The target was the pyocin activator protein PrtN from Xanthomonadales: MGSKSLEQRLLDSLLSNWGYVMGSAGLRQALGFSSQAALRVAIATRRVPFQVFPIEGRKGPFALTHDVADWLASRGAPPEDEKLPPRRNRARQKST

The starting antibody Fv, with its heavy chain (HC) and light chain (LC) each numbered sequentially, was: VH: EVQLQESGPSLVKPSQTLSLTCSVTGDSSGRYELSWIRKFPGNKLEYMGYIDYRGRTYYHPSLKSRISITRDTSKNQYYLQLNSVTTEDTATYYCASNGLRVWGAGTTVTVSS VL: DIVLTQSPATLSVTPGDSVSLSCRASQSINKSLHWYQQKSHESPRLLIKYASIRMSGIPSRFSGSGSGTDFTLSINSVETEDFGMYFCQQSSYDPTTFGGGTKLEIK

All structures here were modeled, and every effect on binding is a prediction drawn from them, not a measurement.

Once the HC E33R variant was adopted, the binder was predicted to bind far more tightly. HC Glu33, in CDR-H1, had only grazed target Ala73 and Ser74. The arginine formed a salt bridge with target Glu7, hydrogen-bonded to the backbones of Ala73 and Ser74, and packed against Ser74. A long, positive side chain apparently suited this acidic spot enough to outweigh the loss of LC Tyr50's hydrogen bond to Glu7 and new like-charge pairings nearby. This candidate became the best design so far.

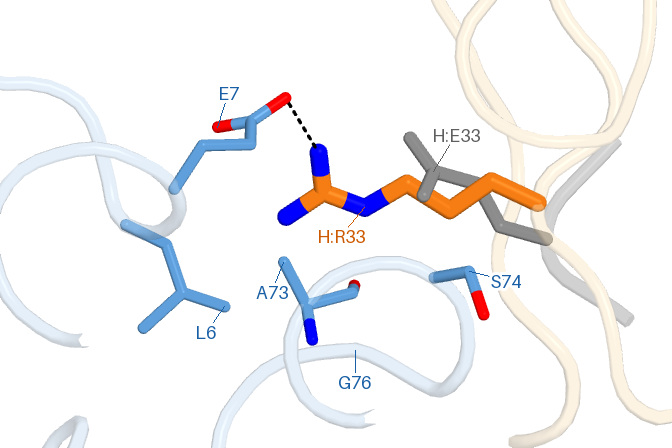
HC E33R beside target Glu7, Ala73 and Ser74, with the old side chain in gray, the new one in orange and target residues in blue. Each close-up shows one of several predicted models, with close polar atoms joined by dashes; the text counts only contacts that most of the models share.

Owing to LC S92Y, the modeled complex became neither stronger nor weaker. LC Ser92, in CDR-L3, had hydrogen-bonded to target Ser5 and Gln8. Tyrosine kept the backbone pairing with Ser5, lost the bond to Gln8 and packed against target Lys4, which LC Tyr93 no longer did. Gains and losses seemed to cancel, and the swap was not kept.

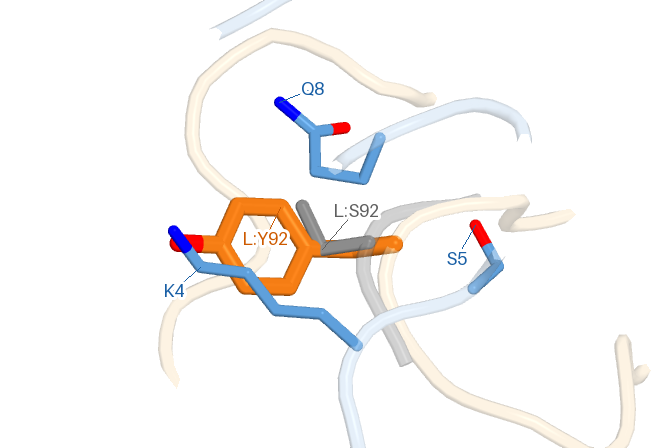
LC S92Y with target Lys4, Ser5 and Gln8.

As a result of HC R54K/LC K49F, much of the predicted affinity was lost. HC Arg54, in CDR-H2, had rested against target Pro79, and the framework residue LC Lys49 had formed a salt bridge with target Asp67. The candidate could not be placed reliably on the target. Phenylalanine cannot pair with a carboxylate, which offered a plausible cause, although neither swap was tested alone.

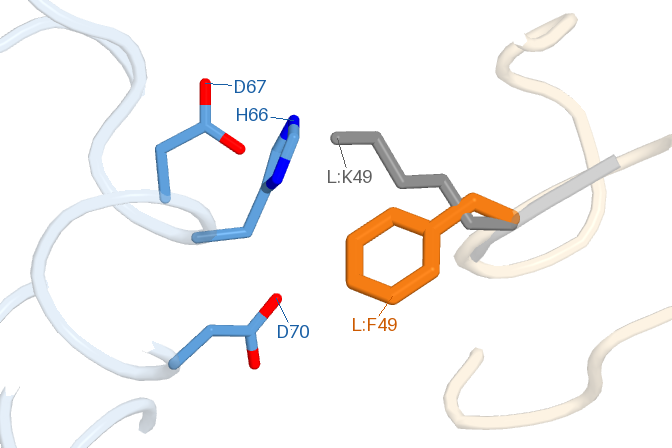
LC K49F near target His66, Asp67 and Asp70, with the variant laid onto the earlier design's pose.

With LC Y93M, the binder was expected to grip the target worse. LC Tyr93, in CDR-L3, had lain against target Ser3 and Lys4, and methionine covered both and reached Gly2 as well. Elsewhere, HC Asn98 gained a hydrogen bond to target Ser74, but HC Arg33 lost its bond to Ala73, and HC Tyr53 and LC Gln27 lost packing. The local contacts did not explain the decline; the rigid ring may have helped seat the whole binder.

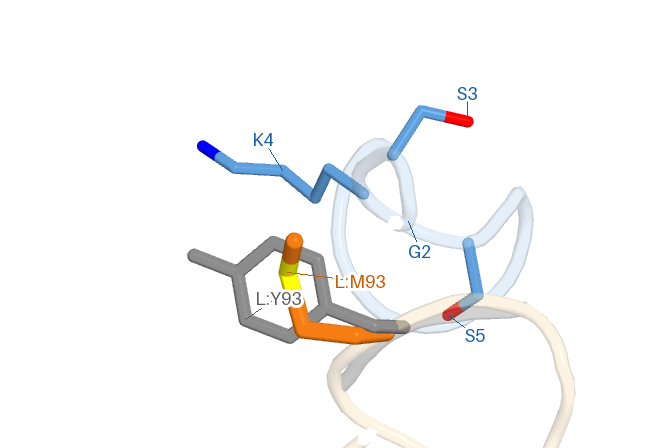
LC Y93M with target Gly2, Ser3, Lys4 and Ser5.

HC R33Y/LC S32K was predicted to impair binding severely. The swaps removed the arginine that bridged to target Glu7 and the CDR-L1 serine that hydrogen-bonded to target Gln8. No trustworthy pose emerged, so the new contacts were unknown. Tyrosine lacks the charge for Glu7, and lysine may have been too long for the serine's place.

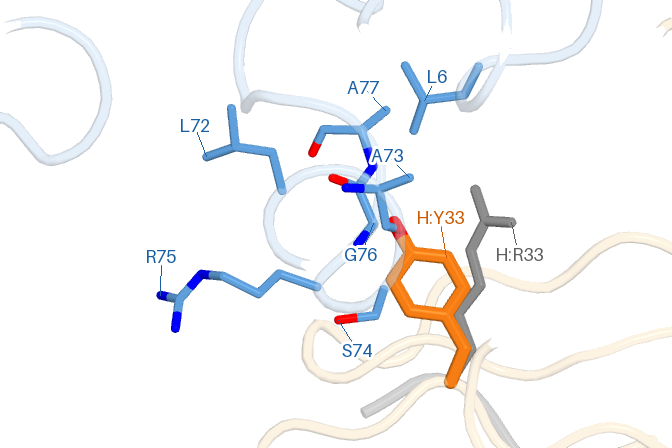
HC R33Y near target Leu6 and the stretch from Leu72 to Ala77, with the variant laid onto the earlier design's pose.

Once the HC R33F/LC K49H variant was adopted, predicted binding became far looser. HC Arg33 and LC Lys49 had paired with target Glu7 and Asp67, whereas phenylalanine is uncharged and histidine mostly so. The binder's position was again uncertain. Losing positive charge opposite these acids was a likely reason, though the blame could not be divided.

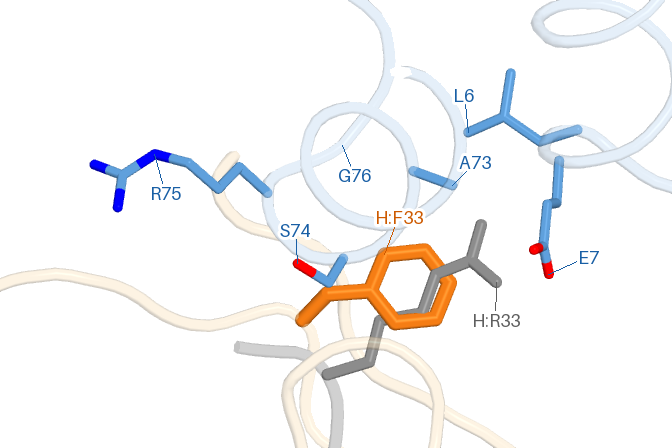
HC R33F near target Leu6, Glu7, Ala73 and Ser74.

Owing to HC R31Q, the modeled complex weakened. HC Arg31, in CDR-H1, had sat close to the like charge of target Arg75, and glutamine removed that pairing but found no lasting partner. Meanwhile HC Arg33 lost its backbone-directed hydrogen bonds to target Ala73 and Ser74, and HC Asp52 left target Gly76. In this setting, relieving a repulsion apparently did not make up for a less well seated loop.

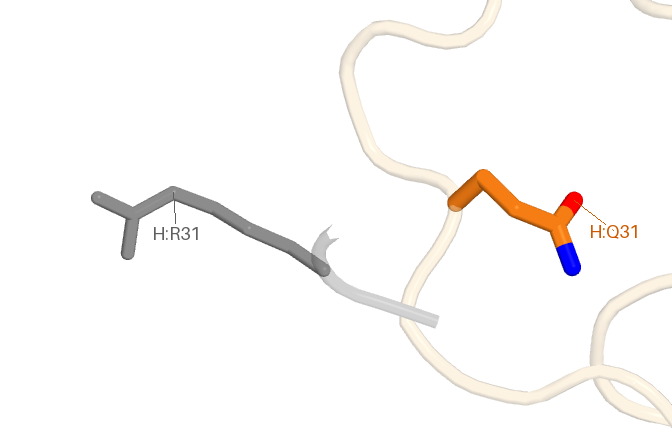
HC R31Q, with the old binder laid onto the new pose and no target residue close enough to be drawn.

As a result of HC R31K/LC S92K, predicted affinity fell. HC Lys31 retained the positive charge and only brushed target Ser74 and Arg75. LC Lys92 preserved the backbone bonds to target Ser5 and the packing on Gln8, but lacked the serine's hydrogen bond to Gln8. Tyrosine had lost that bond without a net penalty, so these contacts gave no clear explanation.

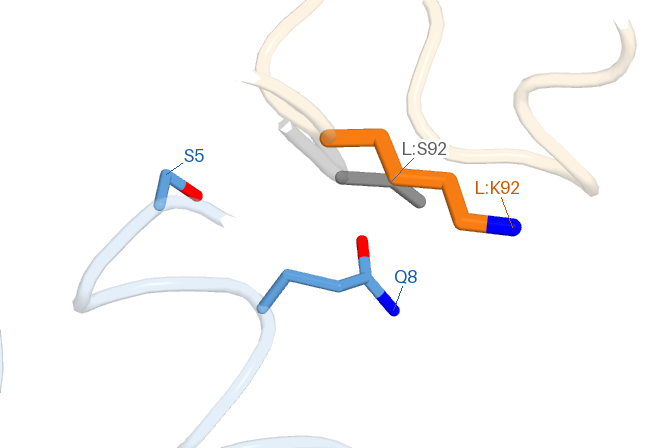
LC S92K with target Ser5 and Gln8.

With HC Y53F/LC I29V, the predicted grip on the target stayed about the same. At HC position 53, in CDR-H2, phenylalanine leaned on target Arg75 just as tyrosine had, suggesting that the hydroxyl contributed little. LC Val29, in CDR-L1, was as marginal to target Gln8 as the isoleucine had been. Neither swap was carried forward.

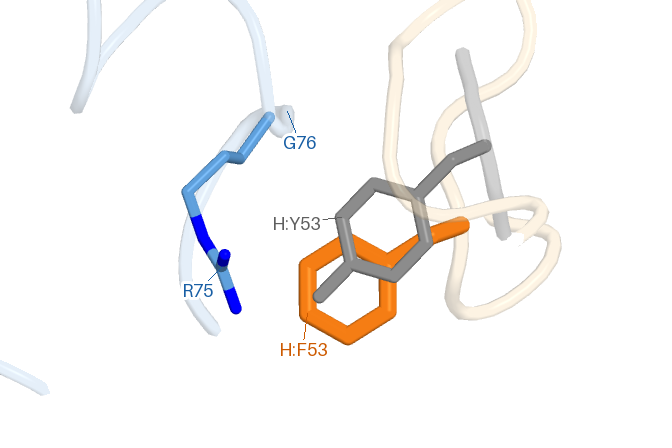
HC Y53F with target Arg75 and Gly76.

HC R33T/LC Q27V was expected to impair binding. HC Thr33 was too short and lacked the charge to replace the salt bridge to target Glu7, and it merely skimmed Ser74 and Gly76. LC Val27, in CDR-L1, gave up the glutamine's packing against target Met1. LC Tyr50 recovered its hydrogen bond to Glu7, but this seemed poor compensation, especially as HC Tyr32 and HC Asp52 also lost packing.

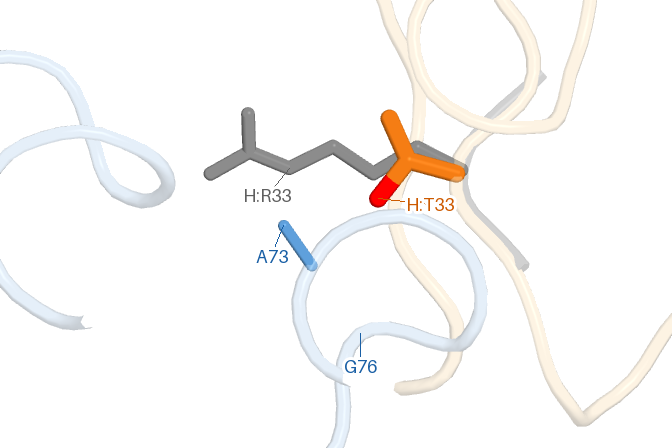
HC R33T near target Ala73 and Gly76, with the old binder laid onto the new pose.

Once the HC R33A/LC S92D variant was adopted, the binder was computed to bind much more loosely. Alanine removed the side chain that had reached target Glu7, while aspartate put a negative charge where LC Ser92 had bonded to target Ser5 and Gln8, close to that same glutamate in sequence. Either might have hurt, and the model settled on no dependable arrangement to distinguish them.

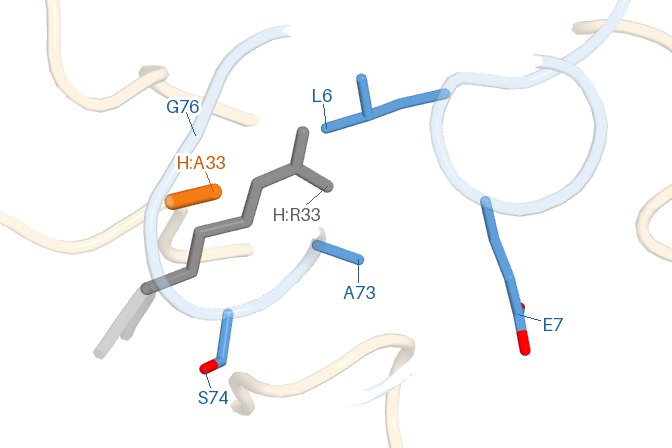
HC R33A near target Glu7, Ala73 and Ser74.

Owing to HC Y53D/LC Y50S, the complex was predicted to weaken. LC Tyr50, in CDR-L2, had packed against target Leu11, His66 and Asp70 and hydrogen-bonded to Asp70; serine engaged only His66. HC Asp53 still touched target Arg75 and added a backbone pairing with Ser74. The binder shifted, gaining some contacts but losing HC Arg33's bonds to the Ala73 and Ser74 backbones. The missing LC ring was a reasonable suspect, though it was not isolated.

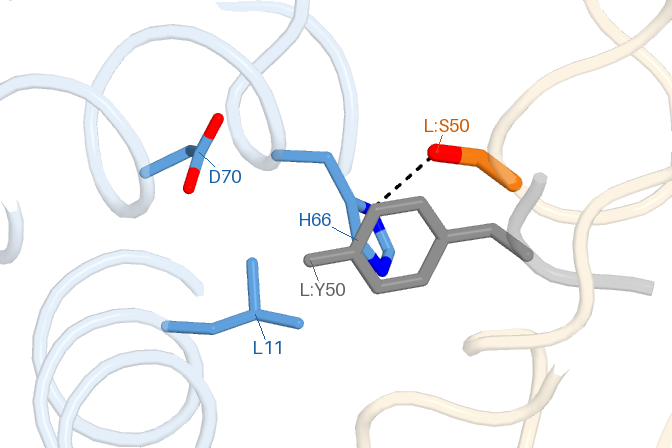
LC Y50S with target Leu11, His66 and Asp70.

As a result of HC Y53T, predicted affinity was gained. Threonine gave up the ring's packing on target Arg75 and paired its backbone with that of Ser74, a pairing HC Arg33 relinquished. CDR-H1 also found new partners: HC Arg31 moved away from Arg75's charge and hydrogen-bonded through backbone to target Trp71, and both it and HC Tyr32 packed against target Pro49. The smaller side chain probably let the heavy chain settle more closely. This candidate became the best design so far.

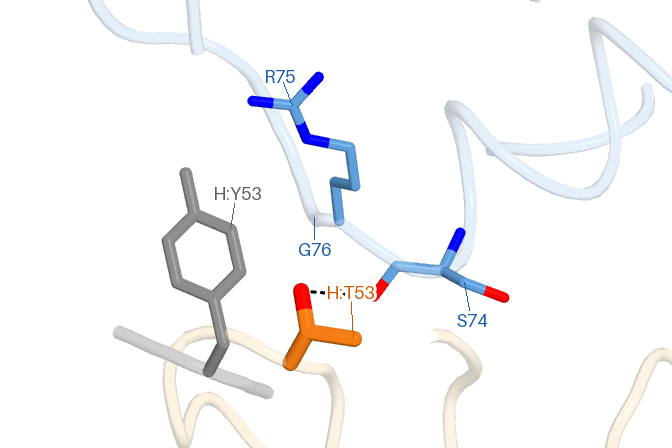
HC Y53T with target Ser74, Arg75 and Gly76.

With HC Y32L/R101H, the binder was expected to grip the target far worse. HC Tyr32, in CDR-H1, had nestled against target Pro49, Trp71 and Ser74, whereas leucine hardly reached even Arg75. HC Arg101, in CDR-H3, had formed salt bridges with target Asp67 and Asp70, and histidine made no persistent contact. HC Arg31 also let go of Pro49 and Trp71. Both the lost ring and the lost charge could have contributed.

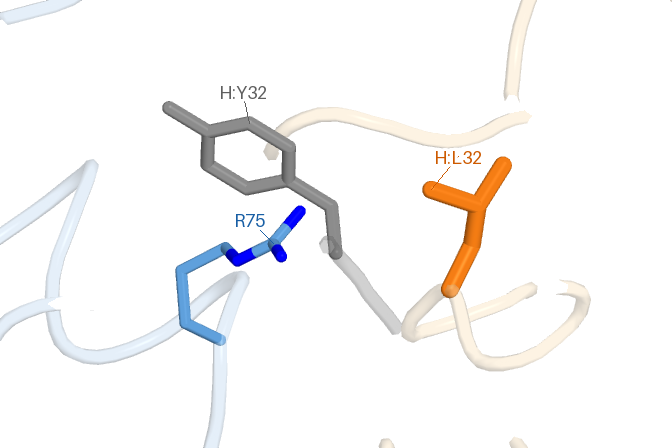
HC Y32L near target Arg75, with the old binder laid onto the new pose.

HC R31Q/LC D94N was predicted to improve binding. HC Gln31 kept the arginine's contacts with target Pro49 and Trp71 and added a hydrogen bond to the backbone of target Arg46. LC Asn94, in CDR-L3, kept the backbone pairing with target Ser3 and the packing on Ser5 while removing a negative charge near Glu7. HC R31Q alone had been unfavorable before HC Thr53 was present, so the loop's new position may have given glutamine a partner, or LC D94N may have supplied the gain. Both swaps were carried into the new best design so far.

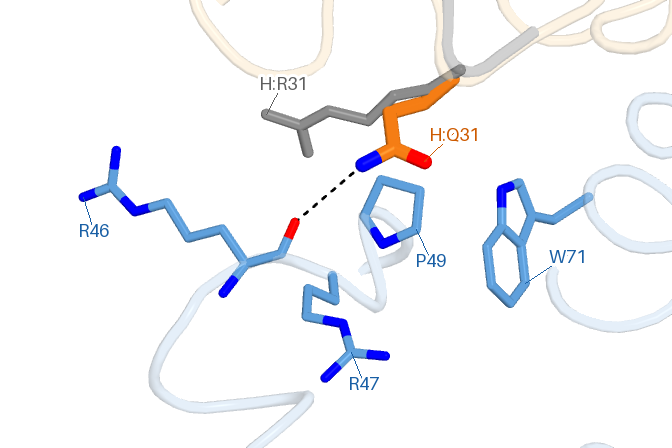
HC R31Q with target Arg46, Arg47, Pro49 and Trp71.

Once the HC Y32N/R33K variant was adopted, the binder was predicted to bind far more loosely. HC Lys33 kept the salt bridge to target Glu7 but none of the arginine's contacts with Ala73 and Ser74. HC Asn32 touched target Ser74 and Arg75 but left Pro49 and Trp71. HC Gln31 parted from target Arg46 and Pro49, and a salt bridge from HC Asp27 to Arg46 disappeared. Preserving the charge at position 33 was evidently not enough to hold this loop in place.

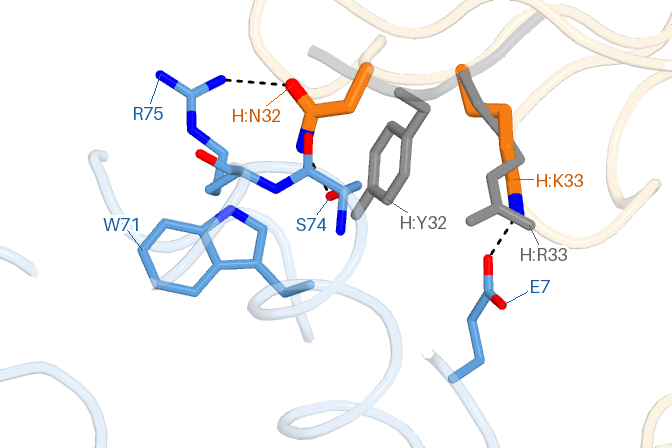
HC Y32N/R33K near target Glu7, Trp71, Ser74 and Arg75, with the old binder laid onto the new pose.

Owing to HC T53Y, the modeled complex weakened greatly. The restored tyrosine lay against target Arg75 again, at the cost of the threonine's hydrogen bonds to the Ser74 backbone. HC Asp27 and HC Gln31 also lost their hold on target Arg46, and HC Gln31 left Pro49. This reversal supported the inference that a bulky ring here kept CDR-H1 from its partners.

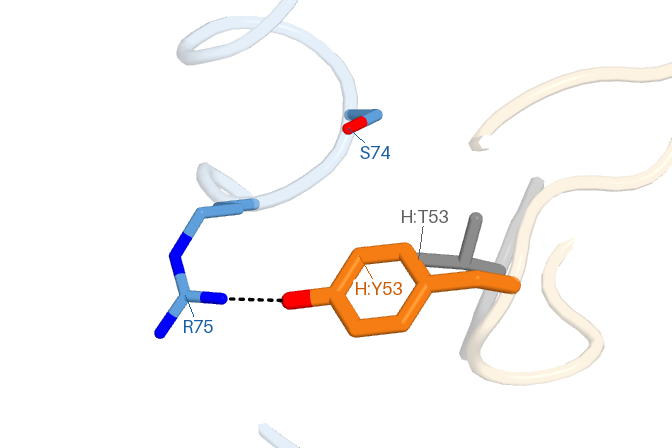
HC T53Y near target Ser74 and Arg75, with the old binder laid onto the new pose.

As a result of HC Y32A, predicted affinity dropped sharply. Alanine still touched target Ser74 but could not reach Pro49 or Trp71, and HC Asp27 and HC Gln31 again lost Arg46. New CDR-H2 contacts with target Arg75 and Gly76 did not compensate. This lone swap suggested that the tyrosine anchored its loop, consistent with the paired candidates carrying leucine or asparagine there.

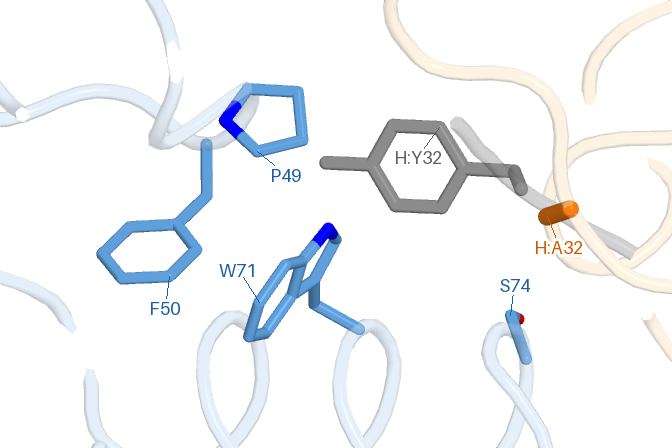
HC Y32A with target Pro49, Phe50, Trp71 and Ser74.

The best design overall carried HC R31Q/E33R/Y53T and LC D94N. It had a confidently modeled interface and was predicted to bind far better than the starting antibody. Its sequence was: VH: EVQLQESGPSLVKPSQTLSLTCSVTGDSSGQYRLSWIRKFPGNKLEYMGYIDTRGRTYYHPSLKSRISITRDTSKNQYYLQLNSVTTEDTATYYCASNGLRVWGAGTTVTVSS VL: DIVLTQSPATLSVTPGDSVSLSCRASQSINKSLHWYQQKSHESPRLLIKYASIRMSGIPSRFSGSGSGTDFTLSINSVETEDFGMYFCQQSSYNPTTFGGGTKLEIK

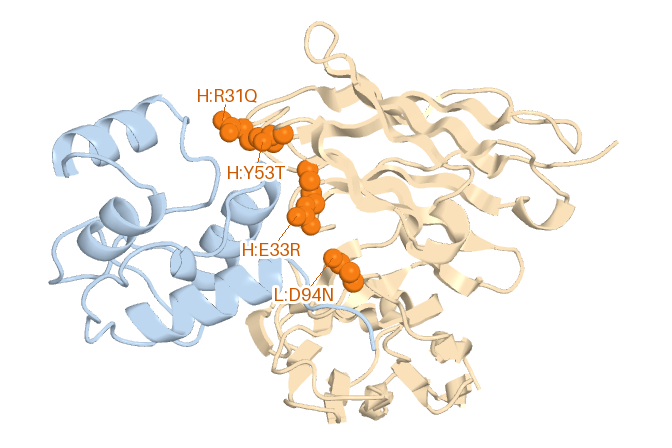
The whole final complex, with the target in pale blue, the binder in pale orange and the side chains that differ from the start as orange spheres.

For this target, the predictions most clearly favored arginine at HC 33 to join target Glu7 with Ala73 and Ser74, tyrosine at HC 32 to pack against Pro49 and Trp71, and the small, polar threonine at HC 53 beside the Ser74 backbone. With that threonine present, they favored neutral amides at HC 31 and LC 94, tested together, near target Arg46 and Glu7 respectively.

Evidence from paired swaps also supported keeping HC Arg101 and LC Lys49 as positive partners for the acidic patch of target Asp67 and Asp70, and LC Tyr50 as a ring against Leu11 and His66. Along the target's N-terminus, LC 92 held on partly through its backbone and tolerated tyrosine as well as serine, while LC 93 favored tyrosine over methionine. The changes to avoid, by these predictions, were removing positive charge opposite the target's acids, replacing the ring at HC 32 with a smaller side chain, and putting a bulky ring at HC 53.